Changes to a minibinder against an abasic site processing protein

The target was an abasic site processing protein from Actinomycetota, possibly a single domain of it. The binding site was formed mostly by loops and mixed hydrophobic side chains with positively charged ones. The binder was a helical miniprotein of 67 residues. All structures and effects on binding were computed rather than measured, with each outcome reflecting how a structure prediction model judged the interface.

Target sequence: MCGRFVQAGSLQQLSTLLNVTVDDLSATPQARYNIAPAAIVAALCDRNDHLTVAQFEWGLIPSWTKDPSIGQRLVNARAETVWEKPSFRAAIRSSRVVVPADGFFEWSPARRDGPRGRNGKPVKEPHYFTRGDEQPMLLGGISSLWRNPLDAEDMRHTLCLLTTAANPTMQRIHHRMPVIIEASGVEQWLVTSEHDAREALDHVLTPASEEVLVEHVVSTEVNNSRNEGKHLIAPTDESQTTLF

Starting binder: MTDEEKFLERLKKAKNVDDLDILILKFAGKLSPETKRRIVKDVGNEEFENFFEEFWEDNFAWLYEEQ

Predicted starting complex, target first:
């Protein structure tokens, strides 16, 4: 699953890369190095035939949902079933987004000689993934507008991230990876009509090629989603460990 | 009756994975990892078991990285 990512410089890089005007960043967003589900995130979407960066709650609420407590729970949608599942099939057809990220985190299984938690037991090991070509990572997502049936002024713009099978490089760490949109495909991904979407876009939902991603191990400090700071993406430094 | 007990009662009435997709939204934030293990053991339908394994991984696995 894709459950943590970084938006620090990627939004400005996306604007420059795609020549897209950002509608509502009059206050420059603060860099965030440990974005978890339920956070408000920036994403590129098509609104009225105009590409726009907007804010979304990460936790898709299907538009037909009656219970307002649910929305923070749909974090990922699997590409393999997204066209058919009731929670996702309308959104993938008509409400696609691109989430710019500097990179994302994923955890490899705990190992005996690996990092340990406060209780002294092995914990999963975090890796930070970026593009090898230093371009912003463009995560494929889907969105929904949920309107509270009990309060017409309570509307939530929500999204979830798309996942696919891991490519062989990613498989050494985890069996799923995010859907990664290439910059050249962003416009088609966002503006293809509902009627044409499955035929035109299903090929986009496949794993990125192995050379797209590079990774390094980071401190387990990132494991706590309340921790924040640029140091969370720094490689683990073995030379500092040996200085005692 | 607890929310997990309500979920399990409705699960017995589900006819297909689309019913599960709708049902789980009502209870998603209230299902514990222990309930995940119970659902897998108790359902006896491989398609339903696969659905729950995937749902839990996709929406709740991030909670276990907080150590």
């Amino acid at each position: 699953m894709c459950g943590r990512f970084v938006q620090a410089g990627s939004l400005q890089q996306l604007s420059t890369l795609l020549n897209v005007t950002v509608d509502d960043l009059s206050a420059t967003p603060q860099a965030r190095y440990n974005i978890a589900p339920a956070a408000i995130v920036a994403a590129l979407c098509d609104r009225n035939d105009h590409l726009t960066v907007a804010q979304f709650e990460w936790g898709l609420i299907p538009s037909w949902t009656k219970d307002p407590s649910i929305g923070q729970r749909l974090v990922n949608a699997r590409a393999e079933t997204v066209w058919e599942k009731p929670s996702f099939r309308a959104a993938i057809r008509s409400s696609r987004v691109v989430v710019p990220a500097d990179g994302f985190f994923e955890w490899s299984p705990a190992r005996r000689d690996g990092p340990r938690g406060r209780n002294g037991k092995p914990v999963k090991e975090p890796h930070y993934f970026t593009r090898g070509d230093e371009q912003p990572m463009l995560l494929g997502g889907i969105s929904s507008l949920w309107r509270n049936p009990l309060d017409a002024e309570d509307m939530r713009h929500t999204l979830c991230l798309l996942t696919t099978a891991a490519n062989p490089t990613m498989q050494r760490i985890h069996h799923r990876m995010p859907v990664i949109i290439e910059a050249s495909g962003v416009e088609q991904w966002l503006v293809t009509s509902e009627h044409d979407a499955r035929e035109a876009l299903d090929h986009v939902l496949t794993p990125a090629s192995e050379e797209v991603l590079v990774e390094h191990v980071v401190s387990t400090e990132v494991n706590n989603s309340r921790n924040e700071g640029k140091h969370l993406i720094a490689p683990t430094d073995e030379s500092q460990t040996t200085l005692f | 009756m607890t929310d997990e007990e309500k979920f399990l009662e409705r699960l017995k009435k589900a006819k297909n994975v689309d019913d599960l997709d709708i049902l789980i939204l009502k209870f998603a934030g209230k299902l514990s990892p222990e309930t995940k293990r119970r659902i897998v053991k108790d359902v006896g339908n491989e398609e339903f078991e696969n659905f729950f394994e995937e749902f839990w991984e996709d929406n709740f696995a991030w909670l276990y990285e907080e150590q």

In the starting model, Ile22 and Leu25 on the binder's second helix lay against a patch formed by target Pro62, Trp64, Leu74 and Pro86. The binder's fourth helix presented Glu54, Glu57 and Asp58 to target Arg78, and Trp62 to target Met1 and Pro37. Its tail extended toward target Trp107 and Asn224.

Round 1. On the binder's fourth helix, the changes were Glu54 to Trp and Asp58 to Tyr. Both acids had formed salt bridges with target Arg78, and Asp58 had also rested against target Asn76. The variant was predicted to bind much more weakly than the starting design and was dropped. It could not be placed reliably on the target, so its contacts were unknown. Aromatic rings can stack on arginine, but here their bulk and the loss of negative charge probably outweighed any such benefit.

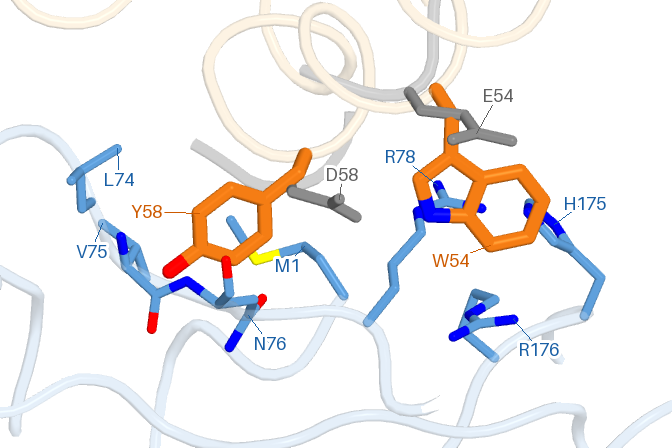
Binder Glu54 to Trp and Asp58 to Tyr, overlaid on the earlier design's pose near target Asn76, Arg78 and His175, with old side chains in gray, new ones in orange and target residues in blue. Only one of the repeated predictions is pictured each time, with dashes for its possible hydrogen bonds; a bond that most other predictions lack is treated as absent in the text.

Round 2. The same helix received Phe55 to Leu, Asn59 to Arg and Ala61 to Ile. Phe55 and Asn59 had both contacted target Leu74, Asn59 had hydrogen-bonded to the backbone of target Val75, and Ala61 had only grazed target Met1. Computed binding went down sharply, and the starting design stayed in place. No dependable binding geometry emerged. A long, positive arginine may have been unable to reproduce the short-range hydrogen bond of asparagine, although the other changes could also have been responsible.

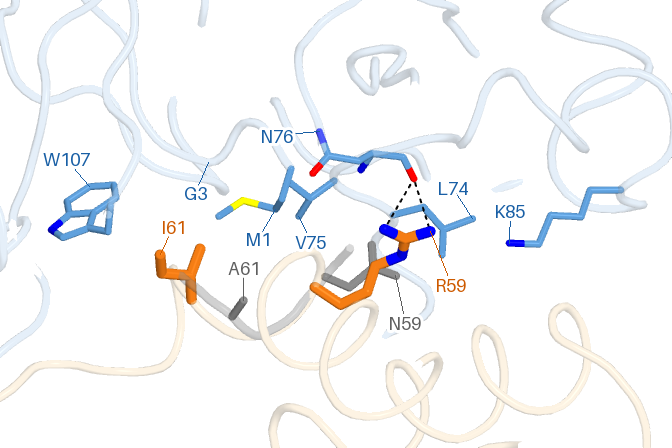
Binder Asn59 to Arg and Ala61 to Ile, with target Met1, Leu74, Val75 and Asn76.

Round 3. Binder Ala28 to Gly was paired with Glu57 to Ala. Ala28, in a loop, had no lasting contact with the target, whereas Glu57 had made a salt bridge to target Arg78 and a hydrogen bond to target His175. The pair was computed to be strongly unfavorable and was not kept. The binder's placement became uncertain. Alanine can make neither of the glutamate's side-chain bonds, which made that change the likelier cause, though glycine might also have loosened the loop.

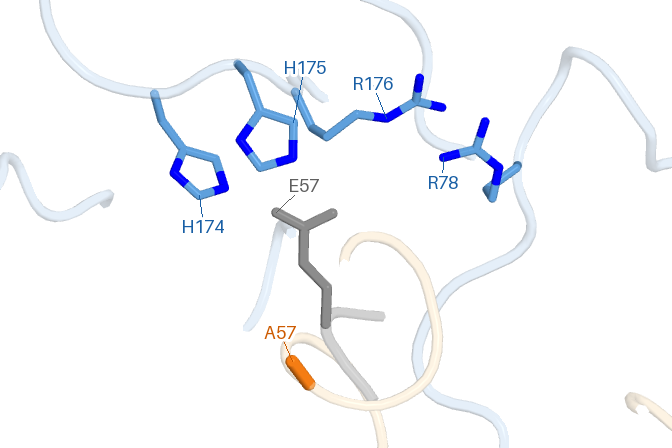
Binder Glu57 to Ala beside target Arg78, His174, His175 and Arg176.

Round 4. The binder changes were Asp18 to Phe, in the loop before the second helix, and Asn59 to Ile. Asp18 had leaned on target Pro86, while Asn59 had touched target Leu74 and bonded to the Val75 backbone. This variant was predicted to bind far more weakly and was set aside. Its modelled position was too doubtful to show new contacts. Isoleucine might seem a good neighbor for a leucine, but its side chain cannot hydrogen-bond and may have left a target backbone group without a partner. The effect of Phe18 could not be separated out.

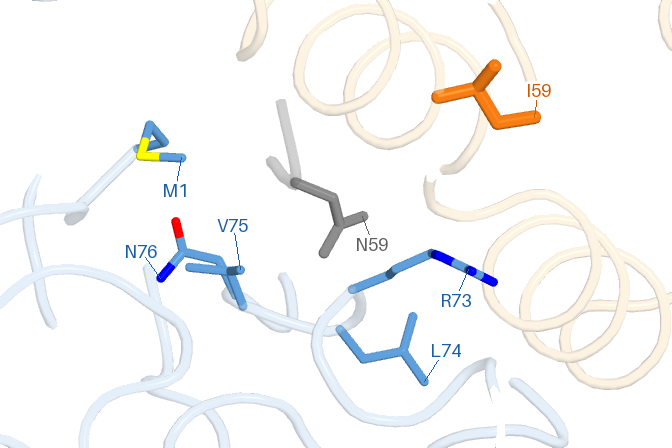
Binder Asn59 to Ile, overlaid on the earlier design's pose beside target Arg73, Leu74, Val75 and Asn76.

Round 5. Binder Asp18 to Ala came with Glu54 to Phe, replacing the acids that had touched target Pro86 and Arg78, respectively. Computed binding went down by a large margin, leaving the starting design as the best design so far. The prediction did not settle on a clear complex. As in round 1, an aromatic ring at position 54 removed a charged partner of target Arg78, a plausible cause, but neither round tested that position alone.

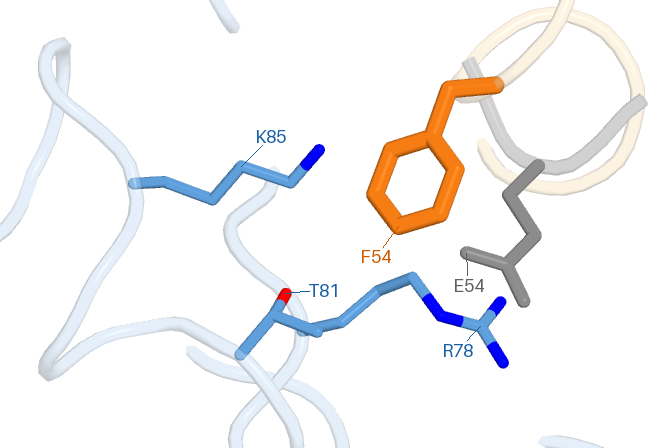
Binder Glu54 to Phe near target Arg78, Thr81 and Lys85.

Round 6. The binder received Val17 to Thr in a loop, Leu20 to Phe in the second helix and Asn50 to Lys in the fourth. None of the old residues had been in steady contact with the target. The variant was predicted to bind much more tightly, and all three changes were carried forward. The new residues also stayed off the target. Nearby, binder Asp18 gained a salt bridge to target Arg89, and binder Asp21 no longer rested against target Lys85. These shifts did not readily explain so large a gain. The changes may have steadied the binder's own fold, but none could be credited individually.

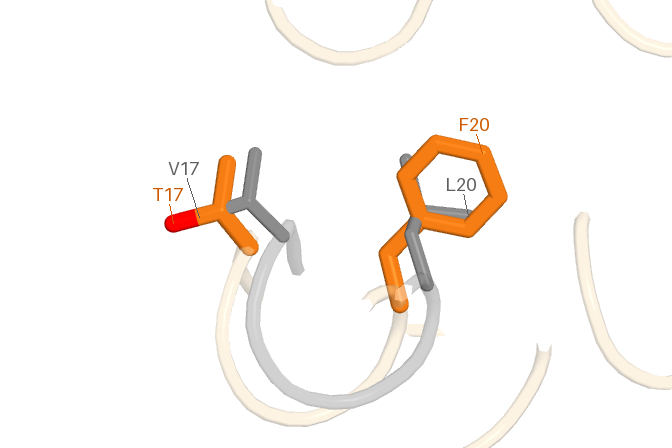
Binder Val17 to Thr and Leu20 to Phe, with no target residue near enough to be drawn.

Round 7. The next binder changes were Asp21 to Lys, Glu57 to Asp and Gln67 to Glu. Asp21, on the second helix, had touched target Pro86 and hydrogen-bonded to the backbone and side chain of target Ser87. Glu57 had engaged target Arg78 and His175, and the terminal Gln67 had brushed target Val123. Compared with the round 6 design, the set was computed to be highly unfavorable, and it was discarded. No trustworthy contacts could be read. Lysine cannot accept hydrogen bonds as aspartate does, and at position 21 it would bring positive charge near target Lys85, so this reversal was a reasonable suspect.

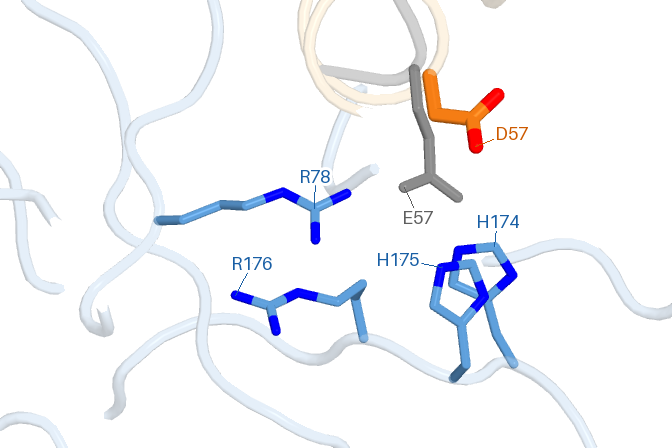
Binder Glu57 to Asp with target Arg78, His174, His175 and Arg176.

Round 8. Binder Glu54 to Ser and Asn59 to Leu replaced a salt-bridge partner of target Arg78 and the amide bonded to the backbone of target Val75. Computed binding went down steeply, so the round 6 design was retained. The variant's position on the target was unresolved. Small and large neutral residues at position 54, and charged and hydrophobic ones at position 59, had now all accompanied large predicted losses. This suggested that the original polar bonds mattered, although every test had included other changes.

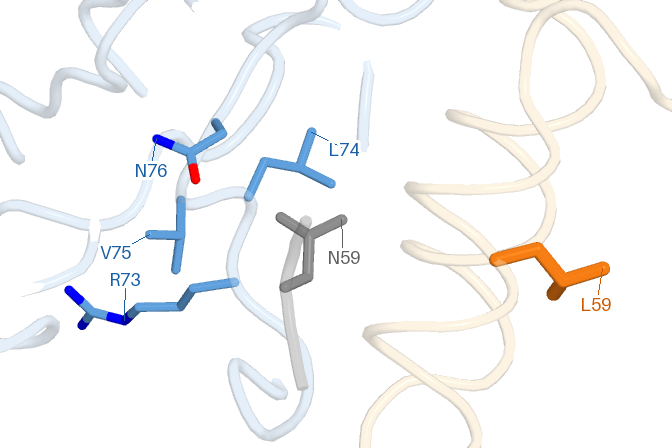
Binder Asn59 to Leu, overlaid on the earlier design's pose next to target Leu74, Val75 and Asn76.

Round 9. Binder Glu46 to Pro, early in the fourth helix, was combined with Glu65 to Ile in the tail. Glu46 had made no regular target contact, and in the best design so far Glu65 only skimmed target Lys124. The variant was predicted to bind more tightly, and both changes were kept. Ile65 settled against target Trp107 and Asn223, while Pro46 stayed off the interface. Binder Leu25 and Phe55 gained contact with target Gln72, and binder Glu57 fitted more closely against target His175. A branched hydrophobic side chain probably suited the tryptophan ring better than a carboxylate did. Proline can stiffen the start of a helix and may also have contributed.

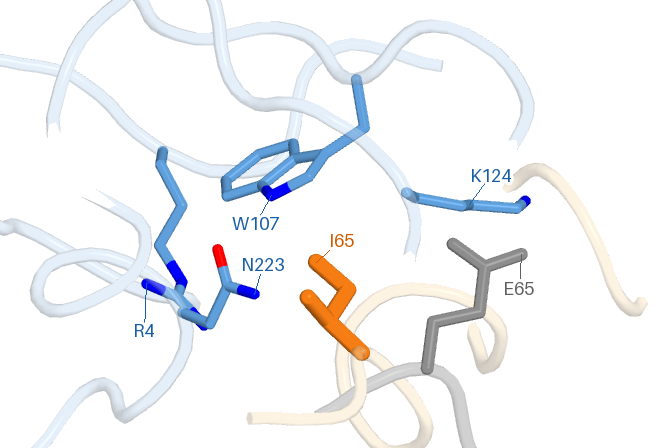
Binder Glu65 to Ile among target Arg4, Trp107, Lys124 and Asn223.

Round 10. Binder Ile22 to Met was tried with Lys36 to Leu and Ile39 to Val, the latter two on the third helix. Ile22 had lain against target Trp64 and Pro86, Lys36 had just reached target Gln72, and Ile39 had no persistent contact. Computed binding was about unchanged, and the round 9 design remained the best design so far. Met22 touched the same partners as isoleucine, suggesting that this patch accepted either hydrophobic shape, while Leu36 and Val39 stayed clear of the target. Binder Asp21 traded its hydrogen bond with target Ser87 for a salt bridge with target Lys85, which lost contact with binder Phe51.

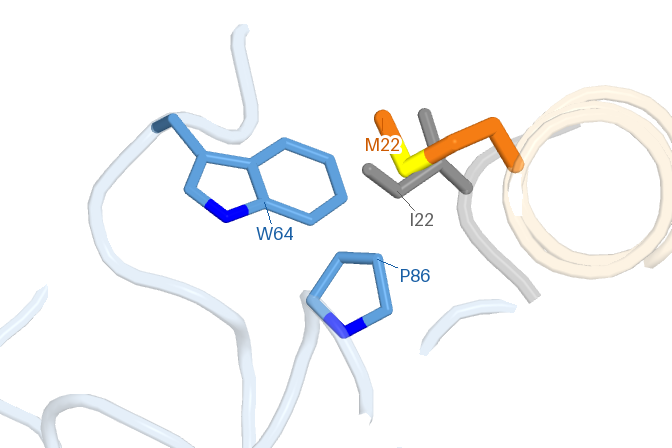
Binder Ile22 to Met beside target Trp64 and Pro86.

Round 11. The binder changes were Lys36 to Leu, Asp42 to Glu and Glu57 to Asp. On the third helix, Lys36 had lightly touched target Gln72 and Asp42 had no steady partner. Glu57 had lain against target Met1 and bonded to Arg78 and His175. The variant was predicted to bind about as tightly as the best design so far and was not adopted. Asp57 kept the salt bridge and hydrogen bond but lost the close packing, and Leu36 and Glu42 were off the interface. Among other shifts, binder Glu54 lost its salt bridge to target Arg78, and binder Asp21 again switched from target Ser87 to Lys85. The shorter acid seemed adequate, which pointed further toward Asp21 to Lys as the cause in round 7.

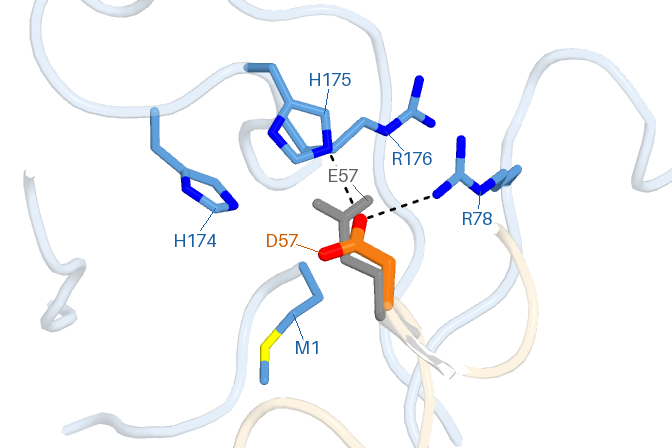
Binder Glu57 to Asp near target Met1, Arg78 and His175.

Round 12. Binder Asn16 to Asp and Phe51 to Ala accompanied Glu57 to Asp. Asn16 sat in a loop without regular target contact, Phe51 on the fourth helix had pressed against target Lys85, and Glu57 had contacted target Met1, Arg78 and His175. The combination was computed to be unfavorable and was dropped. Neither Asp16 nor Ala51 held a target contact, while Asp57 kept its polar bonds. Binder Asp21 moved from target Ser87 to Lys85, and the backbone of binder Glu66 lost its hydrogen bond to target Asn223. Removing the ring that covered the lysine may have cost packing, but Asp16 could also have played a part.

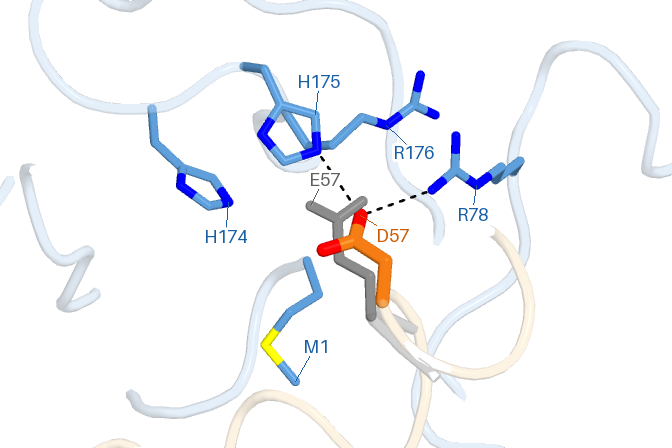
Binder Glu57 to Asp, shown with target Met1, Arg78, His174 and His175.

Round 13. Binder Asp58 to Trp was paired with Ile65 to Val. Asp58 had sat against target Asn76 and formed a salt bridge with Arg78, and Ile65 had contacted target Trp107 and Asn223. Computed binding went down greatly, and neither change was kept. The complex was too uncertain to interpret. Valine is only slightly smaller than isoleucine, whereas tryptophan removed a charge and added considerable bulk. Position 58 was therefore the likelier source, consistent with the tyrosine variant in round 1.

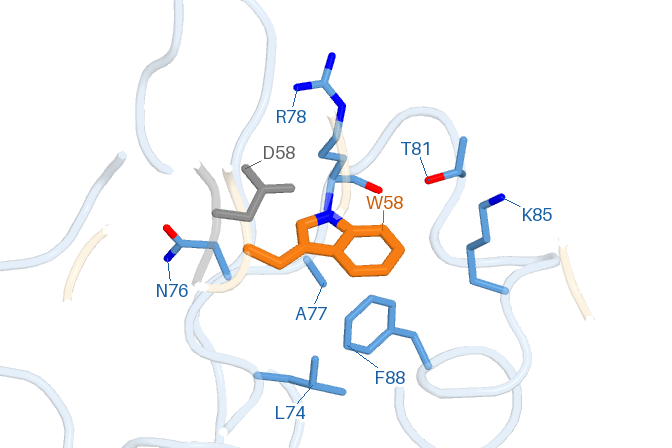
Binder Asp58 to Trp near target Leu74, Asn76, Arg78 and Lys85.

Round 14. Binder Asn16 to Asp, Ile22 to Met and Glu57 to Asp were combined. Asn16 had been off the interface, Ile22 had touched target Trp64 and Pro86, and Glu57 had met target Met1, Arg78 and His175. The variant was predicted to bind more weakly, so the round 9 design stood. Met22 kept its partners and Asp57 its polar bonds, but binder Asp21 lost its bond to target Ser87 and binder Leu25 drew away from target Pro62. Met22 and Asp57 had each appeared in neutral variants, while both variants with Asp16 had fared worse. That cast some suspicion on Asp16, although it had no steady target contact to explain an effect.

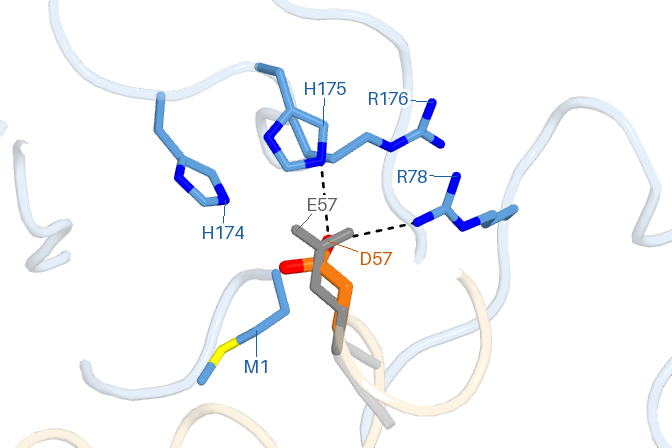
Binder Glu57 to Asp alongside target Met1, Arg78, His175 and Arg176.

Round 15. The binder received Ala28 to Gly, Glu57 to Asp and Glu66 to Gly. Ala28 had no lasting contact, Glu57 had touched target Met1, Arg78 and His175, and the backbone of Glu66 had hydrogen-bonded to target Asn223. The set was computed to be roughly neutral and was not carried forward. Gly28 grazed target Gly71 and Gln72, Gly66 made only slight contact with Asn223, and Asp57 retained its polar bonds. Binder Asp21, Leu25 and Trp62 lost their links to target Ser87, Pro62 and Ala36, respectively. The apparent tolerance of Gly28 suggested that Glu57 to Ala had driven the loss in round 3.

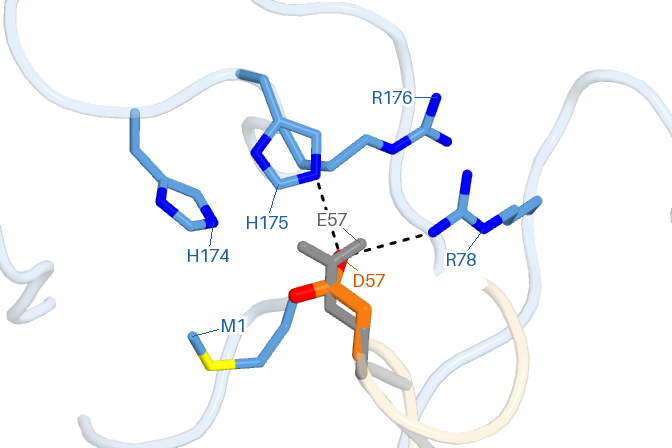
Binder Glu57 to Asp next to target Met1, Arg78, His174, His175 and Arg176.

The best design overall came from round 9 and was predicted to bind much more tightly than the start. It carried Val17 to Thr, Leu20 to Phe, Glu46 to Pro, Asn50 to Lys and Glu65 to Ile.

Final binder: MTDEEKFLERLKKAKNTDDFDILILKFAGKLSPETKRRIVKDVGNPEFEKFFEEFWEDNFAWLYIEQ

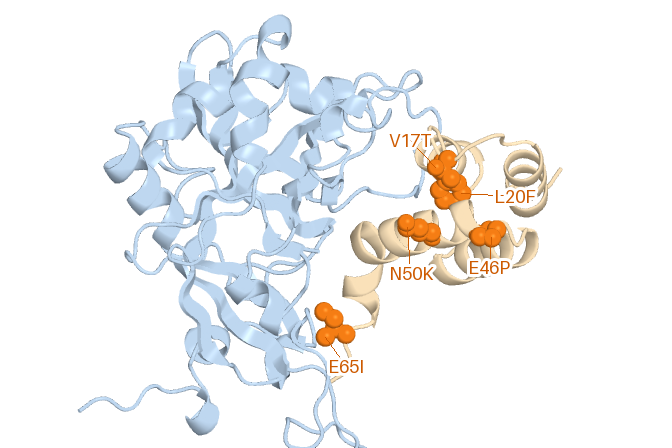
The whole final complex, with the target in pale blue, the binder in pale orange and the side chains that differ from the start as orange spheres.

Against this target, the predictions favored acids at binder positions 54, 57 and 58, gathered around target Arg78, with either Glu or Asp serving at 57. They also favored keeping short hydrogen-bonding side chains, Asn59 for the backbone of target Val75 and Asp21 for target Ser87 or Lys85.

Hydrophobic contacts surrounded these polar ones. Binder Ile22, or Met in its place, and Leu25 covered the patch around target Trp64. Binder Phe51 met target Lys85, Phe55 met Gln72 and Leu74, Trp62 met Met1, Ala36 and Pro37, and Ile65 met Trp107. Leu25 and Trp62 were never varied, so their roles rested on modelled contacts alone. Positions off the interface also deserved attention, since the largest predicted gain came from residues with no steady target contact.

The predictions argued against replacing the acids around target Arg78 with neutral or aromatic residues, putting Arg, Ile or Leu at binder position 59, or placing a positive charge at 21. More tentatively, they disfavored Asp at 16, Ala at 51 and the loss of Asp18. Because every round combined changes, each of these preferences remained an inference.